The surface covered by this antibody Fv is mostly helical, with exposed hydrophobic side chains set among charged ones and an arginine-bearing loop alongside. It belongs to a DUF982 domain-containing protein from Rhizobiaceae.

Target sequence: MPNAKWSEPVEIEFDNAGSRTVRGPFDALIYLHDMWPRRTGAKFVRASNACKGAVEGRVSLETAREDFLAAAAEARLTTH

Starting design: VH: QITLKESGPTLVKPTQTLTLTCTVSGFPDPFAVDHWIRQPPGKALEWLGVIRFVNRKKYNAAFMSRLTITKDNSKNQVVLTMNNMDPVDTATYYCARENDEIFYLDYWGQGTLVTVSS VL: DIQMTQSPSSLSASVGDRVTITCKASQDIEDVLAWYQQKPGKAPKLLIYDASSRLTGVPDRFSGSGYGTDFTFTISSLQPEDIATYFCQQQGIKRYTFGQGTKLEIK

The predicted pose of the binder on its target:
Amino acid sequence: MPNAKWSEPVEIEFDNAGSRTVRGPFDALIYLHDMWPRRTGAKFVRASNACKGAVEGRVSLETAREDFLAAAAEARLTTH
Amino acid sequence: QITLKESGPTLVKPTQTLTLTCTVSGFPDPFAVDHWIRQPPGKALEWLGVIRFVNRKKYNAAFMSRLTITKDNSKNQVVLTMNNMDPVDTATYYCARENDEIFYLDYWGQGTLVTVSS
Amino acid sequence: DIQMTQSPSSLSASVGDRVTITCKASQDIEDVLAWYQQKPGKAPKLLIYDASSRLTGVPDRFSGSGYGTDFTFTISSLQPEDIATYFCQQQGIKRYTFGQGTKLEIK
Repeated sequence: MPNAKWSEPVEIEFDNAGSRTVRGPFDALIYLHDMWPRRTGAKFVRASNACKGAVEGRVSLETAREDFLAAAAEARLTTH
Repeated sequence: QITLKESGPTLVKPTQTLTLTCTVSGFPDPFAVDHWIRQPPGKALEWLGVIRFVNRKKYNAAFMSRLTITKDNSKNQVVLTMNNMDPVDTATYYCARENDEIFYLDYWGQGTLVTVSS
Repeated sequence: DIQMTQSPSSLSASVGDRVTITCKASQDIEDVLAWYQQKPGKAPKLLIYDASSRLTGVPDRFSGSGYGTDFTFTISSLQPEDIATYFCQQQGIKRYTFGQGTKLEIK
């Protein structure tokens, strides 16, 4: 399901762009590609692939959420 | 290994609209990120814009008033439209695709010459 | 905008020489920098990404280094087939910027 959602959304703060609510792996893909400070690093690549997989139904929603949080930590972005 | 190929070569007159089509081999990738770049003769490469999945776009501010990039996933094509062409727009135009593991421009078309003259 | 300034703009060297090209960014770009080779009439070919990582299939005589604003590209032992223009590229949130290139010739 391309719009499947996490039971717990992620609140993420972007420098100079404010806070965003990330409701699921599709939202996460948009933020990874459009707003990430640097589209590099092992956790970023892993999160991008996991969120694609979750949108396509190949990867669990929880795995994608965990990998997204790890990418946010790698990029030093604050999450709640 | 994917290949990209730009349409052309193209001769346009000043003020006309340029349309270039980049055709990509293989199966469509709905998550692909594709760019247009140009190189005037003897000069540096100049980035024009990028189109991401769900038609999310970003353009070089210097061109954004006359530039449109669209994608047709069913034909595996990326289309550049540039209005109001001028002789200074004469260049080789390239389409390129980001490598999906490193996100640098790894796949390039061969380029197509666009000449703008009366 | 981030400007990329390369030096030298052209360079002539002998087969076997060590060749060094530099690229300076107008702002801190960390290691988000690529090096390309472009032969006449051909599209650019990616050699180095993330400042120092060689793309698979690129010979190990090609290397890159740097962080922040100052970057170096090196060919450890120049070969005849290395005649080309070399240029750096930064990519960031806002846009993609290329250096003006360094034309490399063999003496």

All structures, and all verdicts on whether an edit helps, harms or maintains binding, are computed rather than measured. Antibody residues are labelled heavy or light and numbered sequentially along each chain. Each variant is made from the best design so far, called the parent.

Heavy p.Phe31Thr + p.Val54Tyr + p.Glu98Tyr underperforms the starting design in silico. In the parent, heavy Phe31 lies against target Leu29, Lys52 and Glu56, heavy Val54 meets target Phe26, and heavy Glu98 forms a salt bridge with target Arg39. The variant cannot be placed reliably on the target. Losing the ring or the charge could be responsible, as could crowding at heavy position 54.

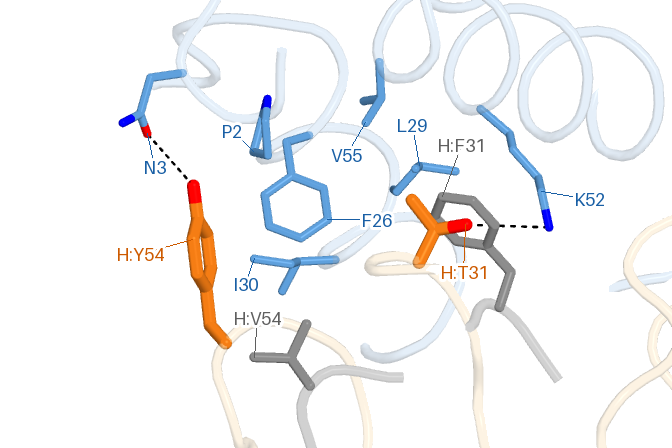
Heavy p.Phe31Thr + p.Val54Tyr near target Phe26, Leu29 and Lys52, with old side chains gray, new ones orange and target residues blue. The close-ups each come from a single predicted structure, whose polar contacts are dashed; the text follows the consensus of the predictions, so the two can differ.

With light p.Glu30Asp, predicted affinity is lower. The parent's CDR-L1 glutamate rests against target Arg38 and pairs with its charge. Aspartate keeps the charge but is one methylene shorter, so reach may matter, although the modelled complex is too uncertain to confirm this.

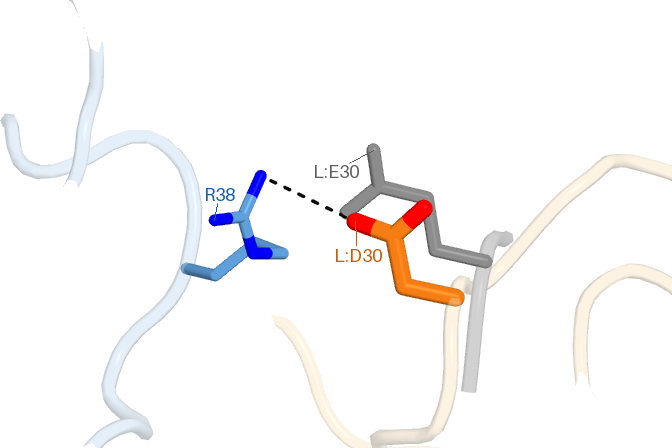
Light p.Glu30Asp beside target Arg38.

Heavy p.Glu101Asp is about level with the parent by the score. This CDR-H3 residue grazes target Val45 before the edit, and both Val45 and Asn49 afterwards. A hydrogen bond from heavy Arg52 to the backbone of target His33 disappears without evident net cost. Shortening an acid seems tolerable at this peripheral position, and the parent is retained.

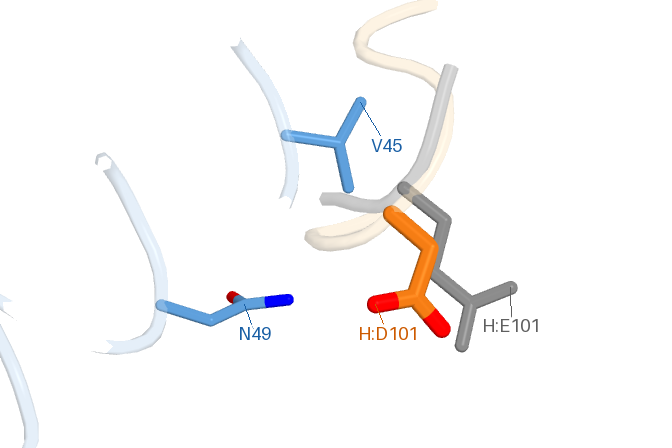
Heavy p.Glu101Asp near target Val45 and Asn49.

Heavy p.Phe53Tyr + p.Arg56Tyr is inferior by the score. In the parent's CDR-H2, heavy Phe53 nestles among target Phe26, Leu29, Ile30 and His33, while heavy Arg56 lies on target Ile30 and forms a salt bridge with Asp34. No dependable binding geometry emerges for the variant. A hydroxyl in a largely nonpolar patch and a missing positive charge are both plausible costs.

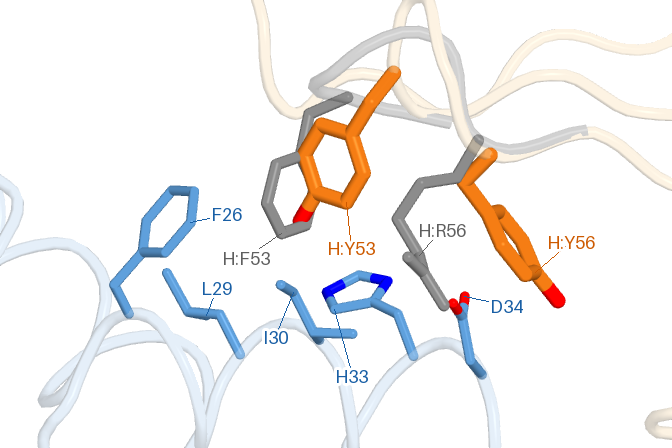
Heavy p.Phe53Tyr + p.Arg56Tyr laid onto the parent's pose, with target Phe26, Ile30 and Asp34.

Predicted affinity is lower for heavy p.Glu98Trp. A bulky neutral indole replaces the CDR-H3 carboxylate that pairs with target Arg39. The new contacts are uncertain, but this single edit suggests that the position needs its charge, its smaller size, or both.

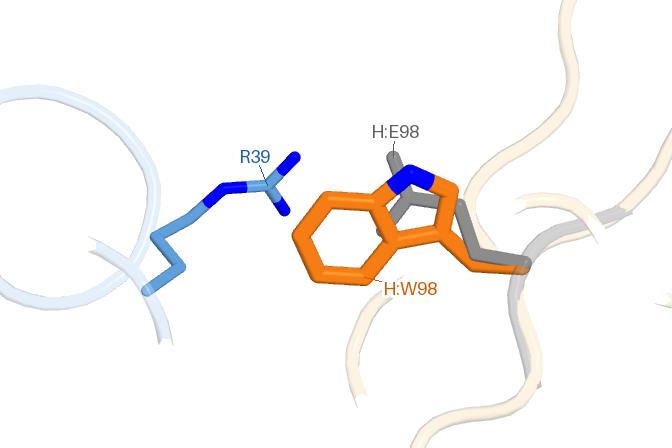
Heavy p.Glu98Trp superimposed on the parent's pose beside target Arg39.

The variant heavy p.Arg56Ser + light p.Asp50Ser + light p.Ile93Leu underperforms in silico. Serine cannot reproduce the salt bridge from heavy Arg56 to target Asp34. The light edits alter a faint contact with target Thr40 and the packing against target Trp36, respectively. The variant has no trustworthy modelled interface, and the three effects cannot be separated.

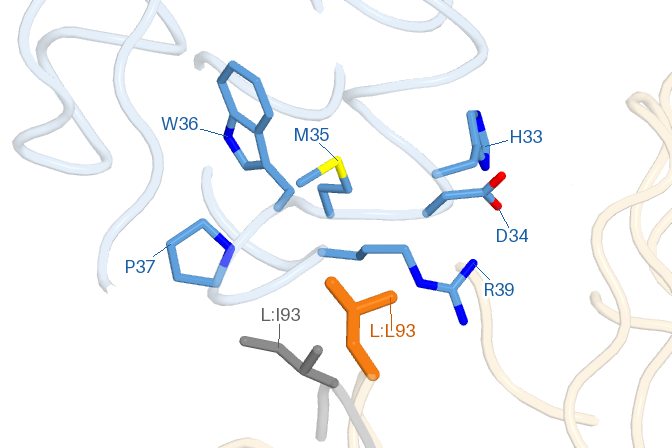
Light p.Ile93Leu near target Asp34, Trp36 and Arg39.

By the score, heavy p.Arg56Asn + heavy p.Phe103Trp + light p.Ile93Thr is inferior. A charge facing target Asp34 is again removed, the ring against target Arg39 and Phe44 grows, and the side chain on target Trp36 becomes smaller and more polar. Any of these could contribute, and the variant's placement remains unresolved.

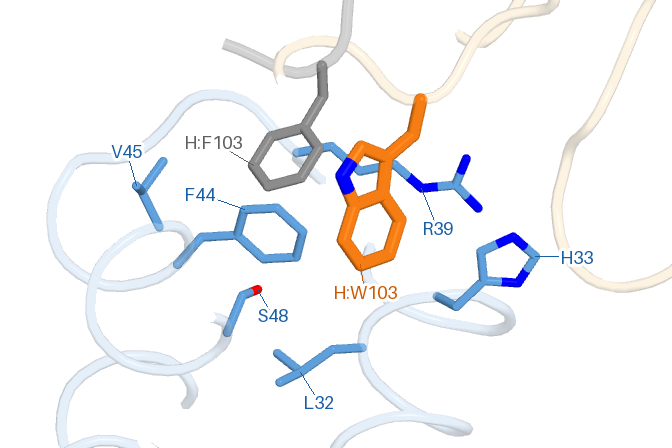
Heavy p.Phe103Trp among target His33, Arg39, Phe44 and Val45.

Heavy p.Glu98Trp + light p.Tyr96Trp has lower predicted affinity than the parent. Both original residues engage target Arg39, the glutamate through a salt bridge and the tyrosine through a hydrogen bond. Tryptophan can stack with arginine in principle, but no reliable complex supports that here, and the polar groups probably suit this site better.

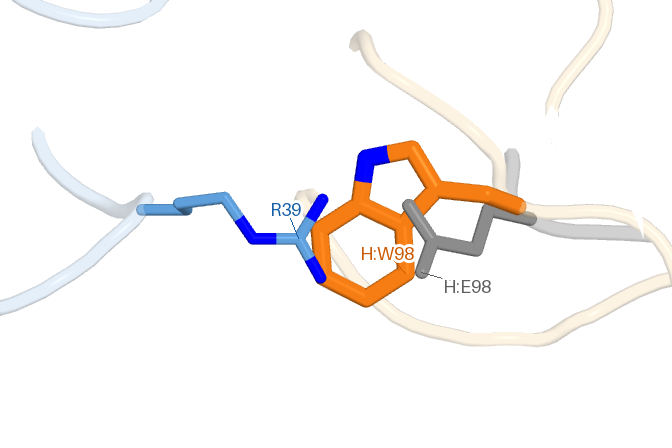
Heavy p.Glu98Trp from this variant, laid onto the parent's pose near target Arg39.

In silico, heavy p.Pro30Asp + heavy p.Phe103Ile + light p.Glu30Arg underperforms. Heavy Pro30 has no persistent target contact, though it may shape its loop. The other edits remove the aromatic ring beside target Phe44 and put a positive charge where an acid paired with target Arg38. Repulsion is a reasonable suspicion, but the variant's contacts cannot be established.

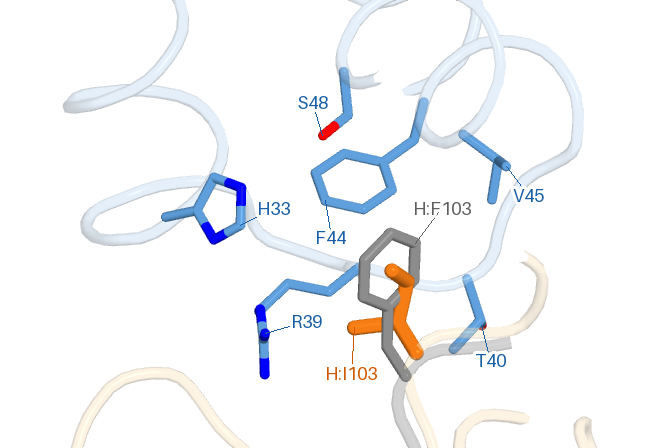
Heavy p.Phe103Ile near target Arg39, Phe44 and Val45.

Heavy p.Arg52Tyr + p.Arg56Tyr + p.Asp100Thr is inferior to the parent by the score. Both arginines form salt bridges with target Asp34, whereas heavy Asp100 only brushes target Asn49 and Lys52. The model settles on no clear arrangement, and depriving target Asp34 of both charged partners is a plausible cause.

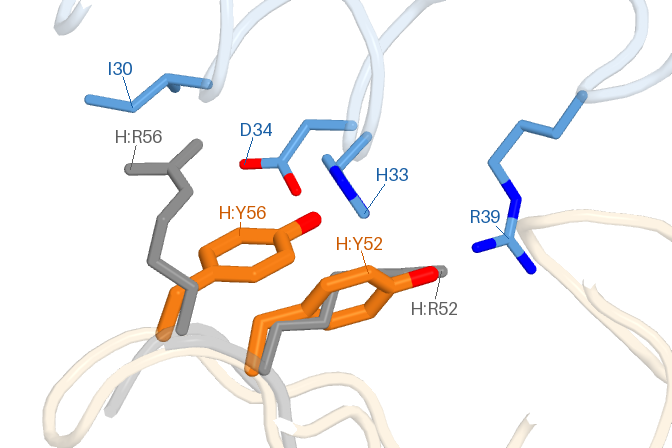
Heavy p.Arg52Tyr + p.Arg56Tyr overlaid on the parent's pose, with target Ile30, His33 and Asp34.

Heavy p.Val33Thr + p.Glu101Asp + p.Ile102Thr outperforms the parent in silico. Like the residues they replace, heavy Thr33 and Thr102 only skim target His33 and Arg39, respectively. Heavy Asp101 grazes target Val45 and Asn49, and heavy Val54 gains packing against target Ile30. Since the aspartate alone was neutral, the threonines probably contribute, perhaps by making the interface rim more polar. All three edits are carried forward.

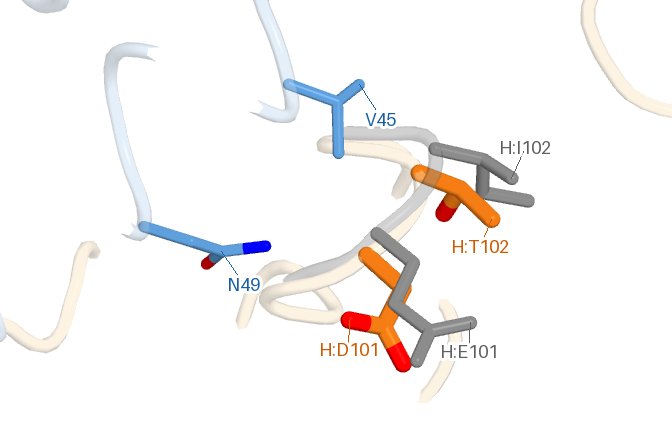
Heavy p.Glu101Asp + p.Ile102Thr with target Val45 and Asn49.

For heavy p.Asp101Glu + p.Phe103Gly, predicted affinity is far lower. In this parent, heavy Phe103 sits against target Phe44, Val45 and Ser48. Glycine removes that side chain and loosens the backbone, and the variant cannot be positioned with confidence. Because the two acids performed alike earlier at heavy position 101, the lost ring is the likelier cause.

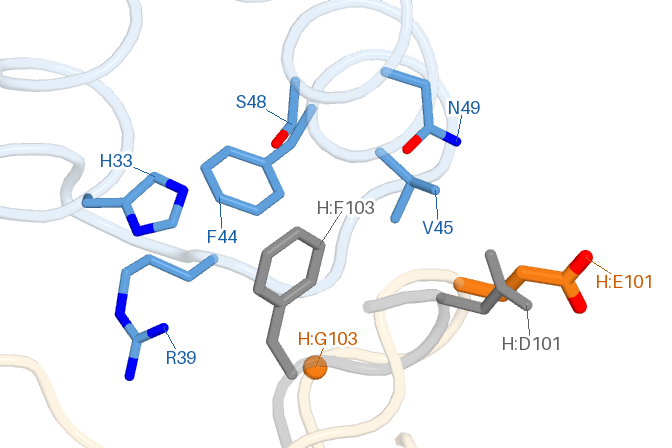
Heavy p.Asp101Glu + p.Phe103Gly near target Phe44, Val45, Ser48 and Asn49.

Heavy p.Asp101Ala + light p.Gly92Ser + light p.Tyr96Leu underperforms in silico. Heavy Ala101 still skims target Val45 but no longer Asn49, and light position 92 makes no lasting contact either way. Light Leu96 loses the hydrogen bond to target Arg39, the most obvious cost, though it is not tested alone. Elsewhere, heavy Phe53 gains packing with target His33 while heavy Val54 loses it with target Ile30.

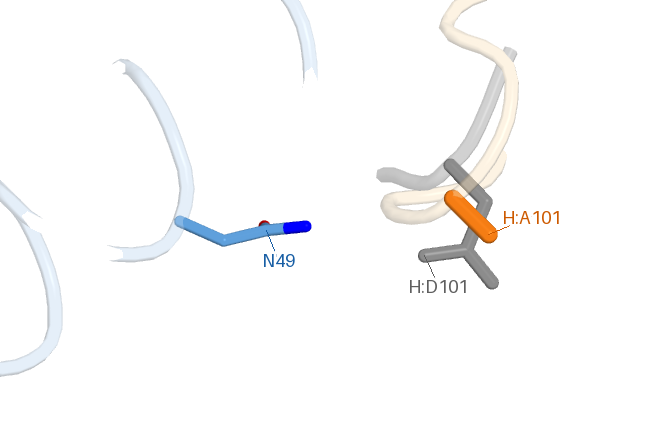
Heavy p.Asp101Ala beside target Asn49.

With heavy p.Phe31Trp + p.Lys58Tyr, predicted affinity is higher. Heavy Trp31 keeps the packing against target Leu29, Lys52 and Val55 and adds a hydrogen bond to Glu56, which an indole can donate and a phenyl ring cannot. Heavy Tyr58 rests against target Asp34 and hydrogen bonds to it, where lysine had no stable contact. Heavy Phe53 and Phe103 also gain contact with target His33. Together these gains appear to outweigh some lost packing on target Phe26 and Ile30 and a lost salt bridge from heavy Asp100 to target Lys52. Both edits pass into the parent.

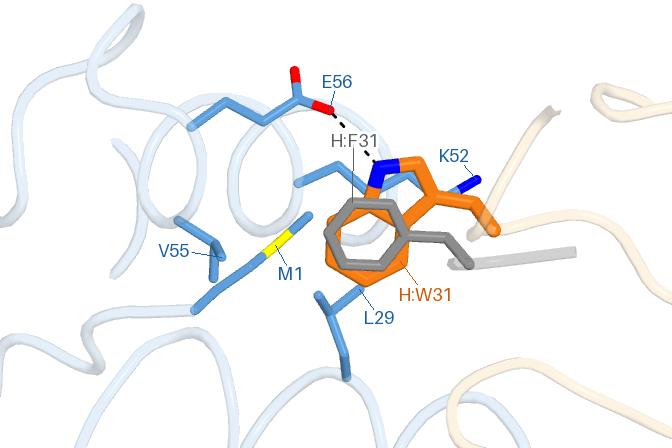
Heavy p.Phe31Trp among target Leu29, Lys52, Val55 and Glu56.

Heavy p.Trp31Phe + heavy p.Phe103Gly + light p.Ile93Leu is inferior by the score. The reversion gives up the hydrogen bond to target Glu56. Glycine forfeits the packing against target His33, Arg39 and Phe44, leaving only a glancing contact with Arg39. Light Leu93 meets target Asp34 and Arg39 as isoleucine does in this parent, so the heavy edits seem the likelier cause. Contacts regained elsewhere, including the salt bridge from heavy Asp100 to target Lys52, do not compensate.

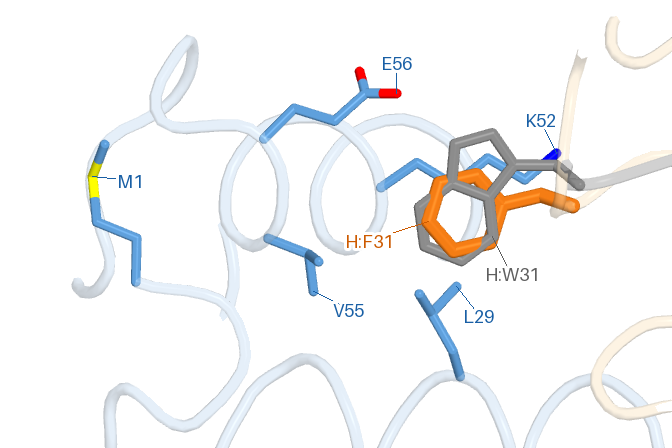
Heavy p.Trp31Phe among target Leu29, Lys52, Val55 and Glu56.

Heavy p.Arg52Glu + p.Phe103Asp underperforms by a wide margin in silico. In the parent, heavy Arg52 bonds to the backbone of target His33 and pairs with Asp34, despite lying near the like charge of target Arg39. Glutamate might relieve that repulsion but would face another acid, while aspartate puts a charge where a ring packed against target Phe44. Both are plausible penalties, though the variant yields no credible complex to inspect.

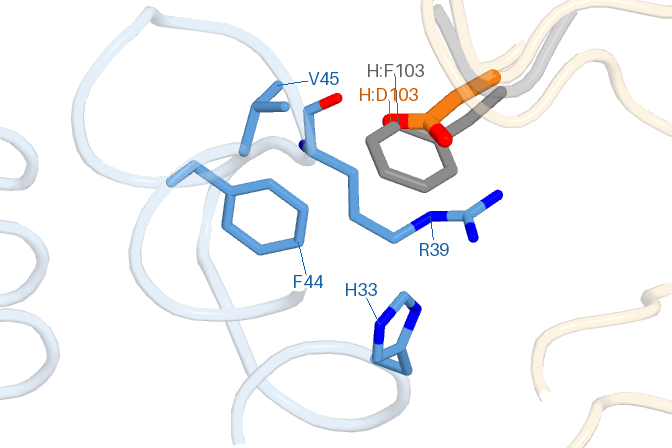
Heavy p.Phe103Asp laid onto the parent's pose, with target His33, Arg39 and Phe44.

Heavy p.Leu105Ile is superior by the score. Neither side chain makes a sustained contact with the target. However, heavy Phe103 exchanges its packing on target Arg39 for Val45 and Ser48, and heavy Arg52 now lies against target Arg39. The beta-branched isoleucine may act indirectly by adjusting the shape of CDR-H3. This variant becomes the parent.

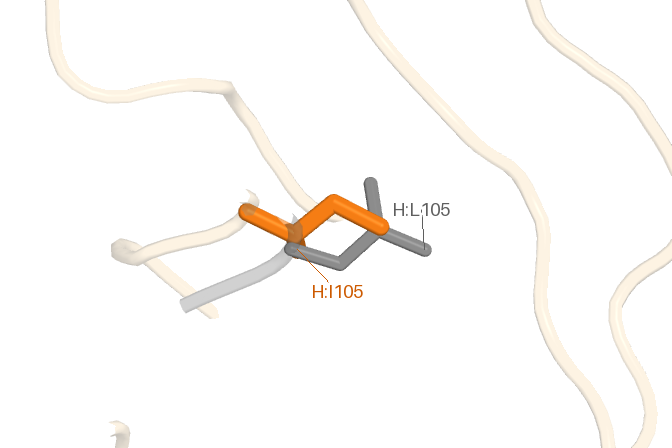
Heavy p.Leu105Ile, with no target residue close enough to be drawn.

Predicted affinity is lower with heavy p.Asp101Thr. Both residues merely graze target Val45, so the direct contacts do not explain the result. Packing is lost elsewhere, between heavy Arg52 and target Arg39, heavy Phe103 and target Ser48, and light Val32 and target Arg38. An acid here may help position the loop, and the aspartate stays.

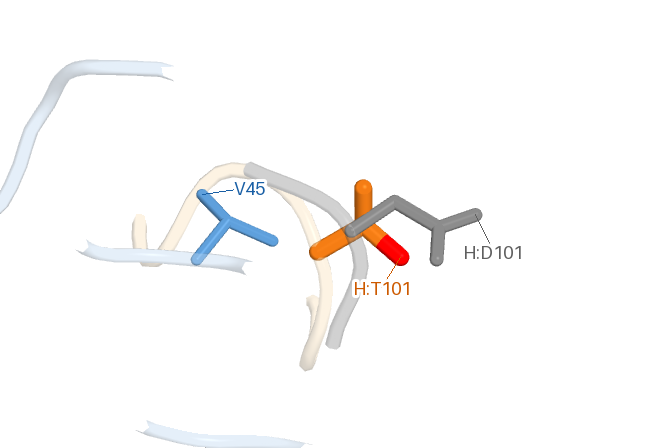
Heavy p.Asp101Thr beside target Val45.

The best design overall carries heavy p.Phe31Trp + p.Val33Thr + p.Lys58Tyr + p.Glu101Asp + p.Ile102Thr + p.Leu105Ile, with the light chain unchanged. Its predicted affinity is far higher than that of the starting design, and its interface is modelled with confidence.

Final design: VH: QITLKESGPTLVKPTQTLTLTCTVSGFPDPWATDHWIRQPPGKALEWLGVIRFVNRKYYNAAFMSRLTITKDNSKNQVVLTMNNMDPVDTATYYCARENDDTFYIDYWGQGTLVTVSS VL: DIQMTQSPSSLSASVGDRVTITCKASQDIEDVLAWYQQKPGKAPKLLIYDASSRLTGVPDRFSGSGYGTDFTFTISSLQPEDIATYFCQQQGIKRYTFGQGTKLEIK

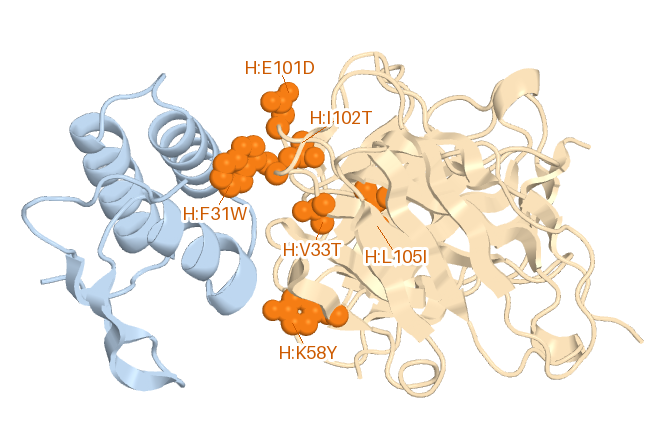
The whole final complex, with the target pale blue, the binder pale orange and the side chains that differ from the start as orange spheres.

Against this target, the predictions favor aromatic side chains on the helices. Heavy Trp31 covers target Leu29, Lys52 and Val55 while bonding to Glu56, heavy Phe53 occupies the patch around target Phe26 and Ile30, and heavy Phe103 lies against target His33, Phe44, Val45 and Ser48. They also favor complementary partners for the exposed charges: heavy Arg52, Arg56 and Tyr58 for target Asp34, heavy Glu98 and light Tyr96 for target Arg39, and the long acid of light Glu30 for target Arg38. Around these contacts, they prefer isoleucine at heavy 105, an acid at heavy 101 and, as part of a combined edit, threonines at heavy 33 and 102.

The predictions argue against shortening light Glu30 or replacing heavy Glu98 with a large aromatic residue. On the less direct evidence of combined edits, they also discourage removing the arginines that face target Asp34 and, especially, exchanging heavy Phe103 for glycine or an acid.